# Side-chain swaps in an antibody Fv against a Rhizoctonia solani barrel protein

Our target is the stress-response A/B barrel domain-containing protein from Rhizoctonia solani.

Target sequence: MIIHCVLFKINDGDEEYKKKIRAAIEAALRAVPTISKEAEFGPPISLGDSKEYDFALIARFPDRTALDAYAKDPKHEEAKEKVIYPNVKREETIVYDLEYGANSEA

Starting Fv, with heavy (H:) and light (L:) chains each numbered sequentially: VH: EVQLVESGGGLVQPGGSLRLSCAASGFTFSDFGMSWVRQAPGKGLEWVSVIYKSGITYYADSVKGRFTISRHNSKNTLYLQMNSLRAEDTAVYYCARGAFVMDVWGQGTTVTVSS VL: DIVMTQSPSFLSASVGDRVTITCRASQGISIYLAWYQQKPGKAPKLLIYAAALLESGVPSRFSGSGSGTEFTLTISSLQPEDFATYYCQQSFDIRGKTFGQGTKLEIK

Folding the sequences together gives this model.
């Protein structure tokens, strides 16, 4: 099992305008055929602890093959080029993929 | 109370130049990307240019090389420098807030290019 | 160049009618479509972004749908203040965010 975690800093706007950007990014990524049905998106609960990250994606994939299929999906590449990269601080975007089950010995 | 007010329109001959200004108020101007959109008499809307908060700019092919978008954040002002004007540049020019979608618009300023 | 084509160009309807305006893109644009309303002598107003998401303060009688190349704006029960020209705009190509030619909606 893989958890795909992405944290974004949205470039432009005040909080109200950033809601539009968050909604557009979510809509674009949910339209990618290979995204996990269980993908979740949202802003941080605590703005003070977020280190200026103001939007996250959390998605689960059964294995690395499924994650790779998503990463290479042409619709995912379109979402990045047309919606995400123009609207987020690209160099500060965090991608944190973890694999679990192998460490579940407790 | 977010407002955008365009100015600098007028009558100019073909080949001439004008600089449009857009005065912003009621929001933190430096936080937003900004756009120019024009509308020729009796015609539809035409996207012209955008400047992002980062300073990255893009232009419609019809104006590329002739128009320059810029901003002065401490003056809360967006600019459009229009050079080598042509009859087909005749339009009402709107400034709009937002680079992705334009959620606030000014009332427009009229540019007429005619001999 | 992504060409946006609206239909119909002109529509006459009565208060209370359900109206549908369509927008077609010359190539796939995923969900990167916005709708704007413009009344005579006024600036445009954002209605819908990302194909289906309502702008704050826009009445719920407005809705958008579609993806790819075909998109619709629907007004479920037309009100007197809805008579205007409507424009779609693609934001797929950040270098050329083209508009449709407009649909003028008039009272019958």
């Amino acid at each position: 099992m893989i958890i795909h975690c992405v944290l974004f800093k949205i470039n432009d706007g005040d909080e109200e305008y950033k809601k539009k950007i968050r909604a557009a990014i979510e809509a674009a990524l949910r339209a990618v055929p290979t995204i996990s049905k269980e993908a979740e998106f949202g802003p941080p609960i605590s703005l003070g602890d977020s280190k200026e990250y103001d939007f996250a994606l959390i998605a689960r994939f059964p294995d690395r093959t499924a994650l790779d299929a998503y990463a290479k999906d042409p619709k995912h590449e379109e979402a990045k080029e047309k919606v995400i990269y123009p609207n987020v601080k690209r160099e500060e975007t965090i991608v944190y993929d973890l694999e679990y089950g192998a460490n579940s010995e407790a | 109370e977010v407002q955008l007010v365009e100015s600098g329109g007028g009558l100019v001959q073909p080949g001439g130049s004008l600089r449009l200004s857009c005065a912003a108020s009621g929001f933190t101007f430096s936080d937003f990307g900004m756009s120019w959109v024009r509308q020729a008499p009796g015609k539809g809307l035409e996207w012209v240019s955008v400047i992002y908060k980062s300073g990255i700019t893009y232009y419609a092919d019809s104006v590329k090389g002739r128009f320059t978008i810029s901003r002065h954040n401490s003056k809360n002002t967006l600019y459009l420098q229009m050079n080598s004007l042509r009859a087909e540049d005749t339009a009402v020019y709107y400034c709009a807030r937002g680079a992705f979608v334009m959620d606030v618009w000014g009332q427009g300023t009229t540019v007429t290019v005619s001999s | 160049d992504i060409v946006m084509t609206q239909s119909p160009s002109f529509l006459s309807a009565s208060v209370g009618d359900r109206v549908t305006i369509t927008c077609r893109a010359s190539q796939g644009i995923s969900i990167y479509l916005a709708w704007y309303q413009q009344k005579p002598g006024k600036a445009p107003k954002l209605l819908i972004y990302a194909a289906a998401l309502l702008e704050s303060g826009v009445p719920s009688r407005f809705s958008g749908s579609g993806s790819g190349t075909e998109f619709t704006l629907t007004i479920s029960s037309l009100q007197p203040e809805d008579f205007a020209t409507y424009y779609c705009q693609q934001s797929f190509d950040i270098r050329g965010k083209t508009f449709g030619q407009g649909t003028k909606l008039e009272i019958k």

Every structure and binding effect here is a computed prediction, not a measurement.

## 1. H:F100M and L:I31L

We begin with H:F100M and L:I31L together, and predicted binding is sharply reduced. In the starting design, our reference, H:Phe100 of CDR-H3 rests against the target's helical Ile21 and Ala24, while its backbone hydrogen-bonds to Tyr17. L:Ile31 of CDR-L1 covers target Ala27 and Ala28.

The variant has no reliable modelled pose. Both new side chains are hydrophobic, so shape may be the problem, but we cannot say which swap is responsible. We keep neither.

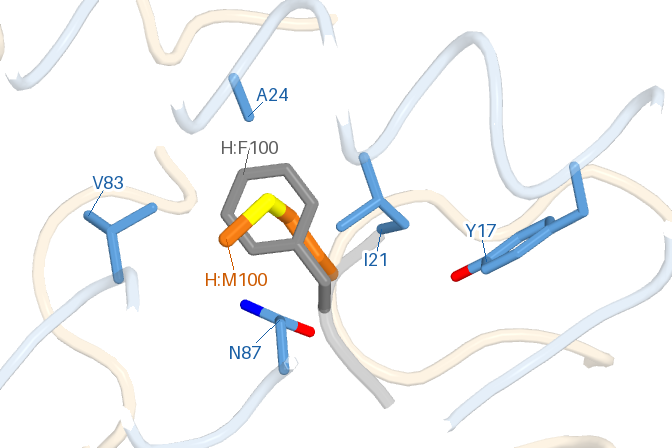
H:F100M near target Tyr17, Ile21 and Ala24, with the old side chain gray, the new one orange and target residues blue. Dashes in these pictures mark polar contacts in a single prediction; a bond that most other predictions lack is treated as absent in the text.

## 2. H:F32Y

The swap H:F32Y is computed to be unfavorable. In CDR-H1, H:Phe32 lies against target Gly13, Asp14 and Tyr17, where a loop meets a helix. Tyrosine adds only a hydroxyl, yet the complex cannot be modelled with confidence, so we have no new contacts to explain the loss. Phenylalanine stays.

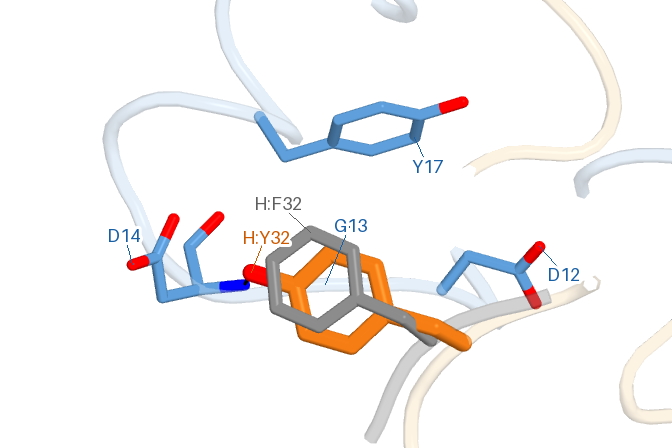
H:F32Y beside target Asp12, Gly13, Asp14 and Tyr17.

## 3. H:F100Q

With H:F100Q alone, predicted binding is greatly reduced. No dependable pose emerges, but we can reason from what is removed. A ring covering target Ile21 and Ala24 gives way to a flexible, polar amide, probably a poor partner for that nonpolar surface. The reference stands.

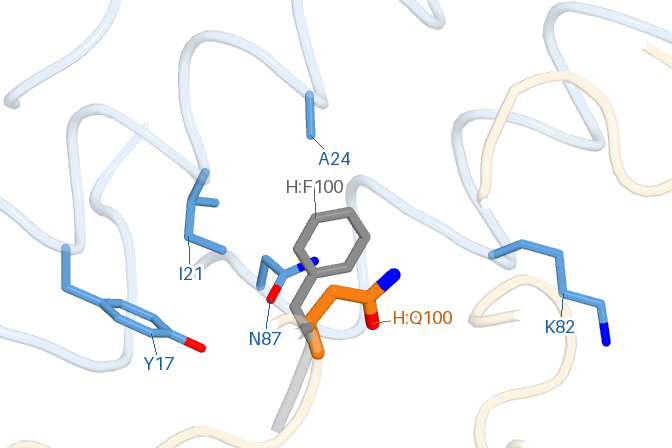
H:F100Q among target Tyr17, Ile21, Ala24, Lys82 and Asn87.

## 4. L:F92Y and L:G96Q

Now take L:F92Y with L:G96Q, both in CDR-L3: predicted binding is improved. L:Phe92 leans on the target's helical Glu78 and Lys82. Tyrosine preserves that packing and adds a hydrogen bond to Glu78, whose carboxylate is a natural partner for a hydroxyl.

Neither glycine nor glutamine at L:96 touches the target consistently. The new bond is a tempting explanation, but glutamine could also restrict the loop, and this step cannot separate the two. Both swaps enter the reference.

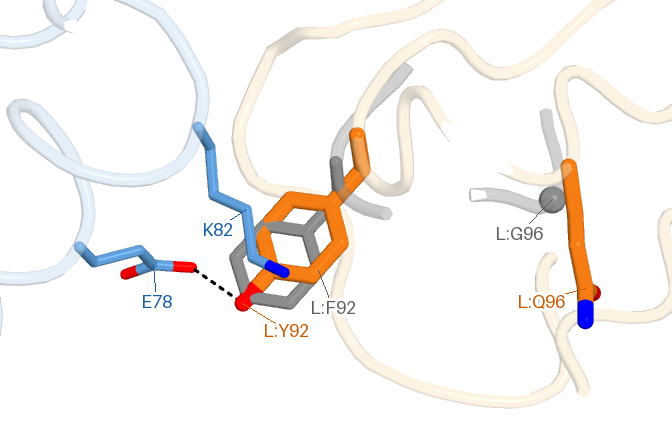
L:F92Y and L:G96Q, shown with target Glu78 and Lys82.

## 5. H:F32Y

On this updated reference, H:F32Y is computed to be unfavorable. Here we can inspect the pose. H:Tyr32 retains the packing against target Gly13 and Tyr17, but trades packing on Asp14 for hydrogen bonds to its backbone and side chain. Elsewhere, L:Glu55 gains packing against target Lys20.

Why don't the extra bonds help? Polar groups must give up water to meet each other, and that cost may cancel the gain. We keep H:Phe32.

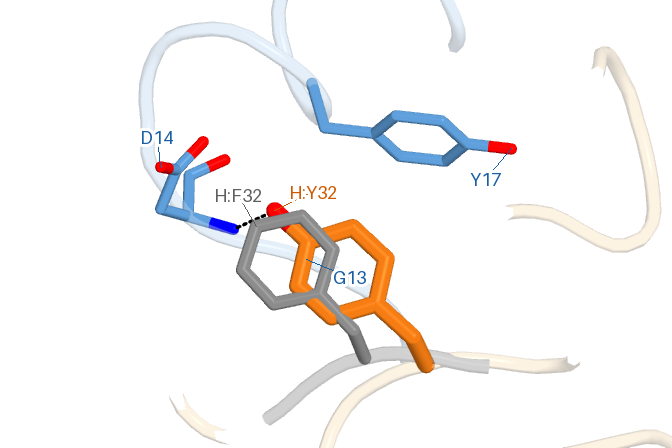
H:F32Y next to target Gly13, Asp14 and Tyr17.

## 6. H:F100W

Enlarging the ring with H:F100W leaves predicted binding reduced. Tryptophan still reaches target Ala24, but loses both the Ile21 contact and the backbone hydrogen bond to Tyr17. The bulkier indole may be unable to sit where the phenyl ring does. Aromatic character alone seems insufficient here, and the swap is dropped.

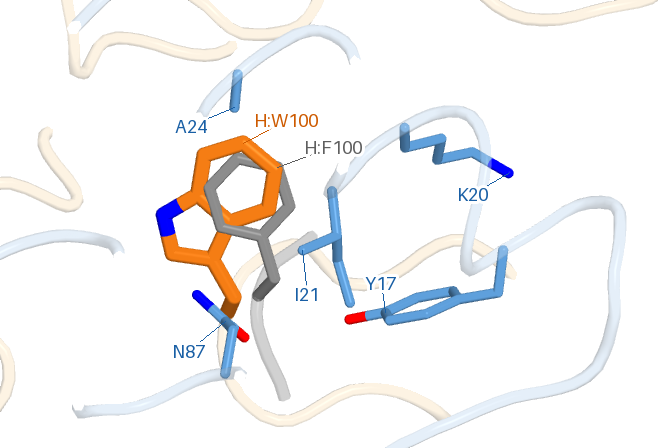
H:F100W with target Tyr17, Lys20, Ile21, Ala24 and Asn87.

## 7. H:M102E

Next comes H:M102E, which is computed to be favorable. This CDR-H3 position has no persistent target contact with either side chain, so look at the rest of the interface. H:Phe100 now also packs against target Tyr17 and Lys20, and L:Ser30 forms a hydrogen bond to target Glu78.

Glutamate may act indirectly, changing how the loop and the Fv settle onto the helices. We carry it forward.

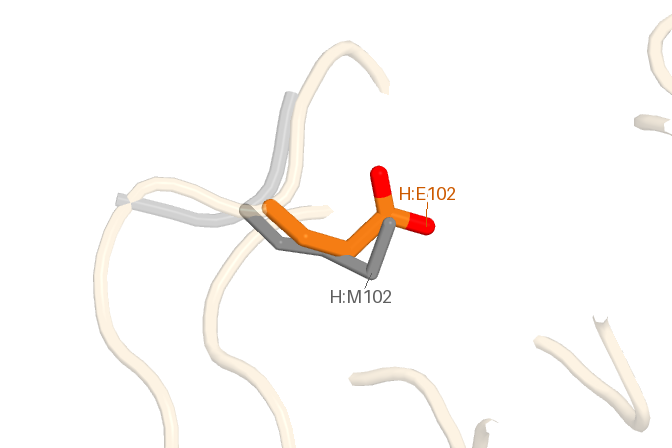
H:M102E, with no target residue near enough to be drawn.

## 8. L:I94L

For L:I94L, predicted binding is reduced. Both isomers let this CDR-L3 position touch Pro86 in a target loop. With leucine, however, H:Phe100 loses its packing against target Tyr17, Lys20 and Ile21. Moving a branch point may be enough to shift the Fv and disturb the other chain's fit. Isoleucine remains.

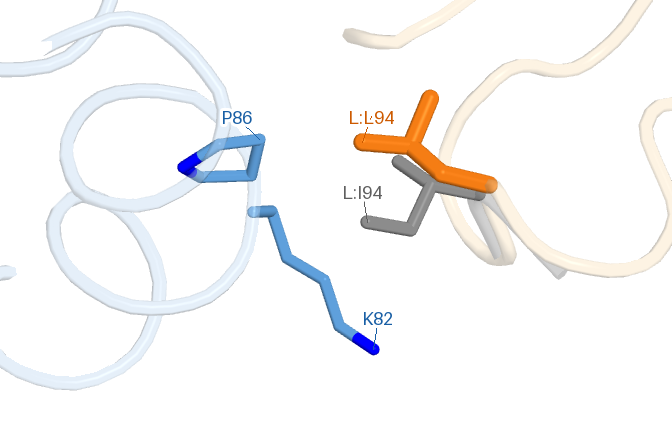
L:I94L beside target Lys82 and Pro86.

## 9. H:K53P and L:Y32F

Combining H:K53P with L:Y32F leaves predicted binding essentially unchanged. In CDR-H2, H:Lys53 hydrogen-bonds to the backbone of target Asn11; proline, which has no donor, rests against Asp12 instead. In CDR-L1, L:Tyr32 covers target Ala28, Lys82 and Val83, whereas phenylalanine gives up Lys82 and picks up Ala24.

H:Tyr52 also gains contact with target Pro86. Meanwhile, the bond from L:Ser30 to Glu78 disappears, as does the packing of L:Ile31 on Ala28 and L:Ala50 on Ala24. Gains and losses may cancel, so we cannot call either swap neutral by itself. Neither is kept.

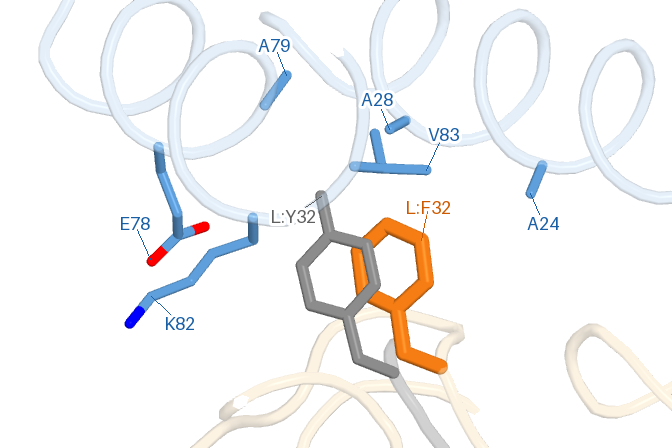
L:Y32F among target Ala24, Ala28, Glu78, Ala79, Lys82 and Val83.

## 10. L:R95E

Reversing a charge in CDR-L3 with L:R95E is computed to be favorable. Neither residue holds a steady contact with the target. The variant even loses two hydrogen bonds, from L:Ser30 to target Glu78 and from the backbone of L:Tyr92 to target Lys82, so direct contacts do not explain the gain.

Recall that charges act at a distance. In the starting model, L:Arg95 sits close to the positive Lys82, and glutamate may make the loop a better electrostatic match. L:Glu95 joins the reference.

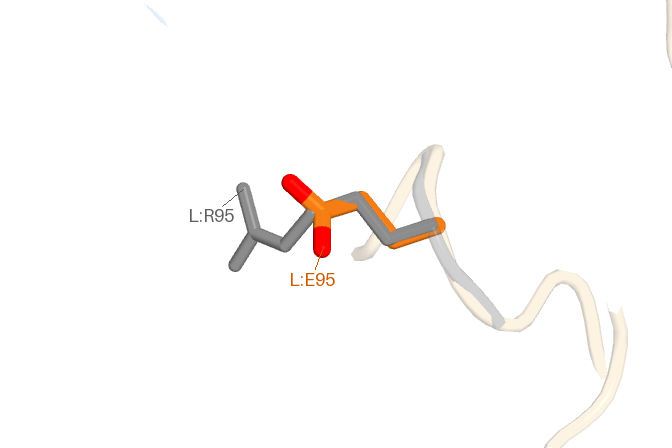
L:R95E, which has no target residue close enough to show.

## 11. L:Y92F and L:E95R

What if we restore two starting residues, with L:Y92F and L:E95R? Predicted binding is strongly reduced. L:Phe92 still packs on target Glu78 and Lys82 and gains a backbone hydrogen bond to Lys82, but the bond to Glu78 is gone. L:Arg95 again has no lasting contact, and H:Phe100 loses its packing on target Tyr17, Lys20 and Ile21.

Step 10 already counts against arginine. The larger change here suggests that the tyrosine hydroxyl matters too, though it is not tested alone. The reference keeps L:Tyr92 and L:Glu95.

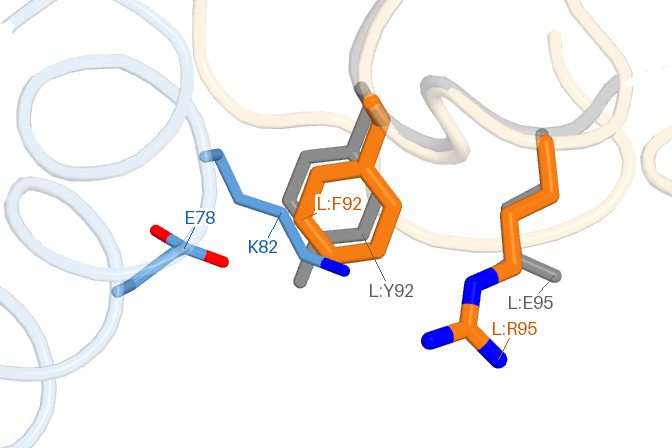
L:Y92F and L:E95R, drawn with target Glu78 and Lys82.

## 12. H:V101I

Adding one carbon in CDR-H3 with H:V101I, we find predicted binding improved. Like valine, isoleucine packs against target Tyr17 and hydrogen-bonds to it through the backbone.

The differences appear nearby. H:Phe100 exchanges its packing on target Tyr17, Lys20 and Ala24 for Val83 and Asn87, while H:Asp103 gains packing on Lys20. The larger side chain may nudge the loop into a better fit between the target's helices. This becomes the reference.

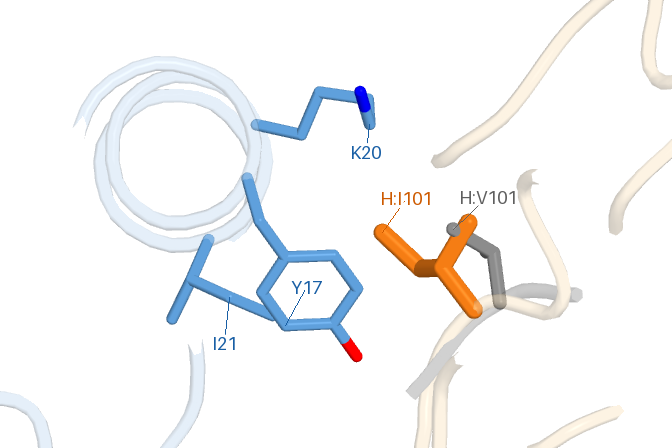
H:V101I near target Tyr17, Lys20 and Ile21.

## 13. H:D31S

After H:D31S, predicted binding is effectively unchanged. This CDR-H1 residue meets target Gly13 through a hydrogen bond between the two backbones, which serine makes just as aspartate does. That probably explains why the side chain matters little. With nothing gained, we retain H:Asp31.

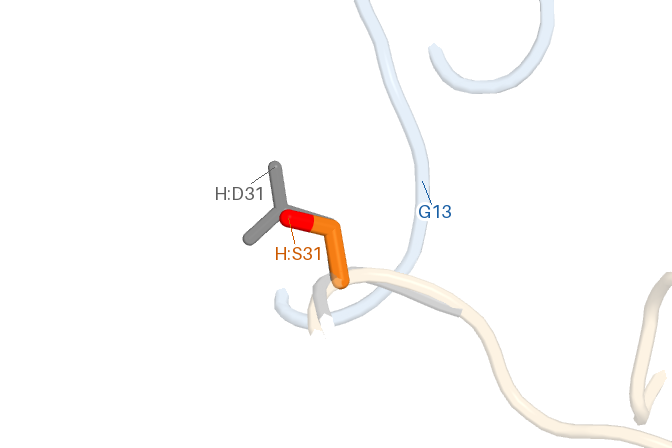
H:D31S opposite target Gly13.

## 14. L:Y32Q

The swap L:Y32Q is computed to be unfavorable. Where tyrosine spans target Ala28, Lys82 and Val83, glutamine reaches only Val83, and H:Phe100 also loses its backbone hydrogen bond to target Tyr17. A broad ring appears to bridge these helices better than a slender amide, consistent with phenylalanine holding Ala28 and Val83 in step 9. Tyrosine stays.

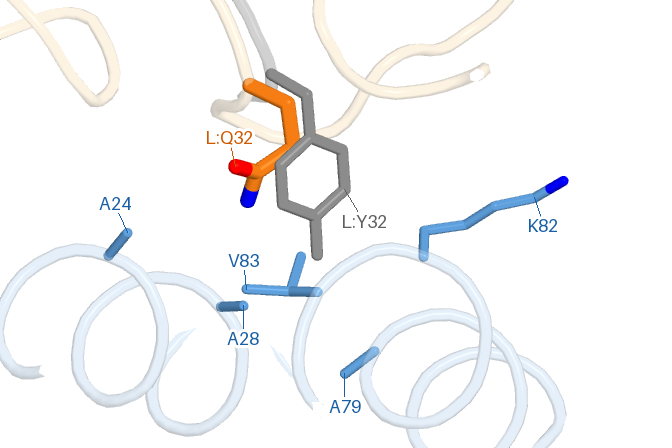
L:Y32Q with target Ala24, Ala28, Ala79, Lys82 and Val83.

## 15. H:F32Y

Applied to the current reference, H:F32Y leaves predicted binding about unchanged. Tyrosine now keeps the packing against target Gly13, Asp14 and Tyr17 while hydrogen-bonding to both backbone and side chain of Asp14. Preserving that packing may be why the earlier penalty fades. Still, the hydroxyl brings no predicted benefit in any background tried, and we keep phenylalanine.

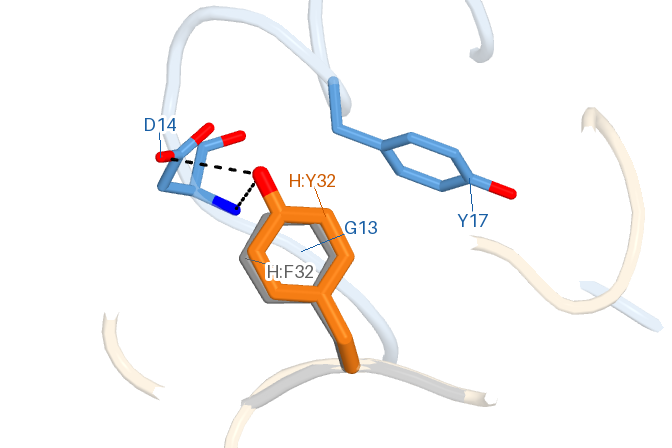
H:F32Y alongside target Gly13, Asp14 and Tyr17.

## The resulting design

The best design is the reference from step 12, carrying H:V101I, H:M102E, L:F92Y, L:R95E and L:G96Q. Its predicted binding is greatly improved over the start, and its interface is modelled with confidence.

Final sequence: VH: EVQLVESGGGLVQPGGSLRLSCAASGFTFSDFGMSWVRQAPGKGLEWVSVIYKSGITYYADSVKGRFTISRHNSKNTLYLQMNSLRAEDTAVYYCARGAFIEDVWGQGTTVTVSS VL: DIVMTQSPSFLSASVGDRVTITCRASQGISIYLAWYQQKPGKAPKLLIYAAALLESGVPSRFSGSGSGTEFTLTISSLQPEDFATYYCQQSYDIEQKTFGQGTKLEIK

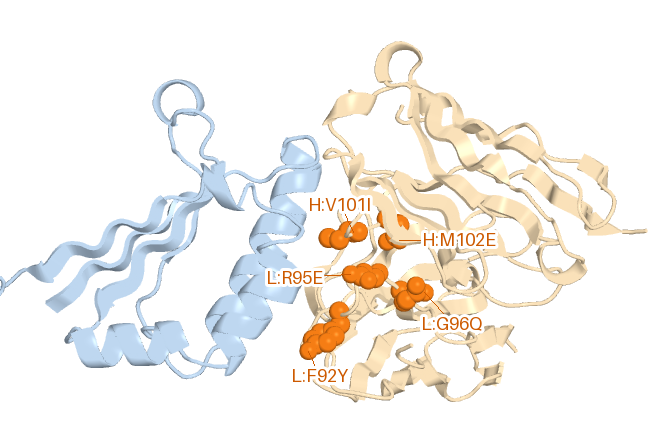
The whole final complex, with the target pale blue, the binder pale orange and side chains that differ from the start as orange spheres.

## What this target wants

The predictions favor well-fitted nonpolar side chains against the target's helices. That means phenylalanine at H:100 against Ile21 and Val83, isoleucine at H:101 against Tyr17, and an aromatic ring at L:32 across Ala28 and Val83. They also prefer phenylalanine at H:32, though not in every background, and isoleucine at L:94 by target Pro86.

Polar contacts complete the modelled interface. L:Tyr92, introduced alongside L:Gln96, hydrogen-bonds to target Glu78. H:Asp31, H:Gly33 and H:Lys53 bond to the target loop from Asn11 to Gly13, and H:Asp103 and L:Glu55, never varied, form salt bridges with target Lys20. Glutamate is favored at H:102 and L:95 even without direct contact.

The predictions argue against glutamine or tryptophan at H:100, glutamine at L:32, leucine at L:94 and arginine at L:95. Above all, they favor swaps that keep CDR-H3 well seated, and an extra hydrogen bond alone does not ensure better predicted binding.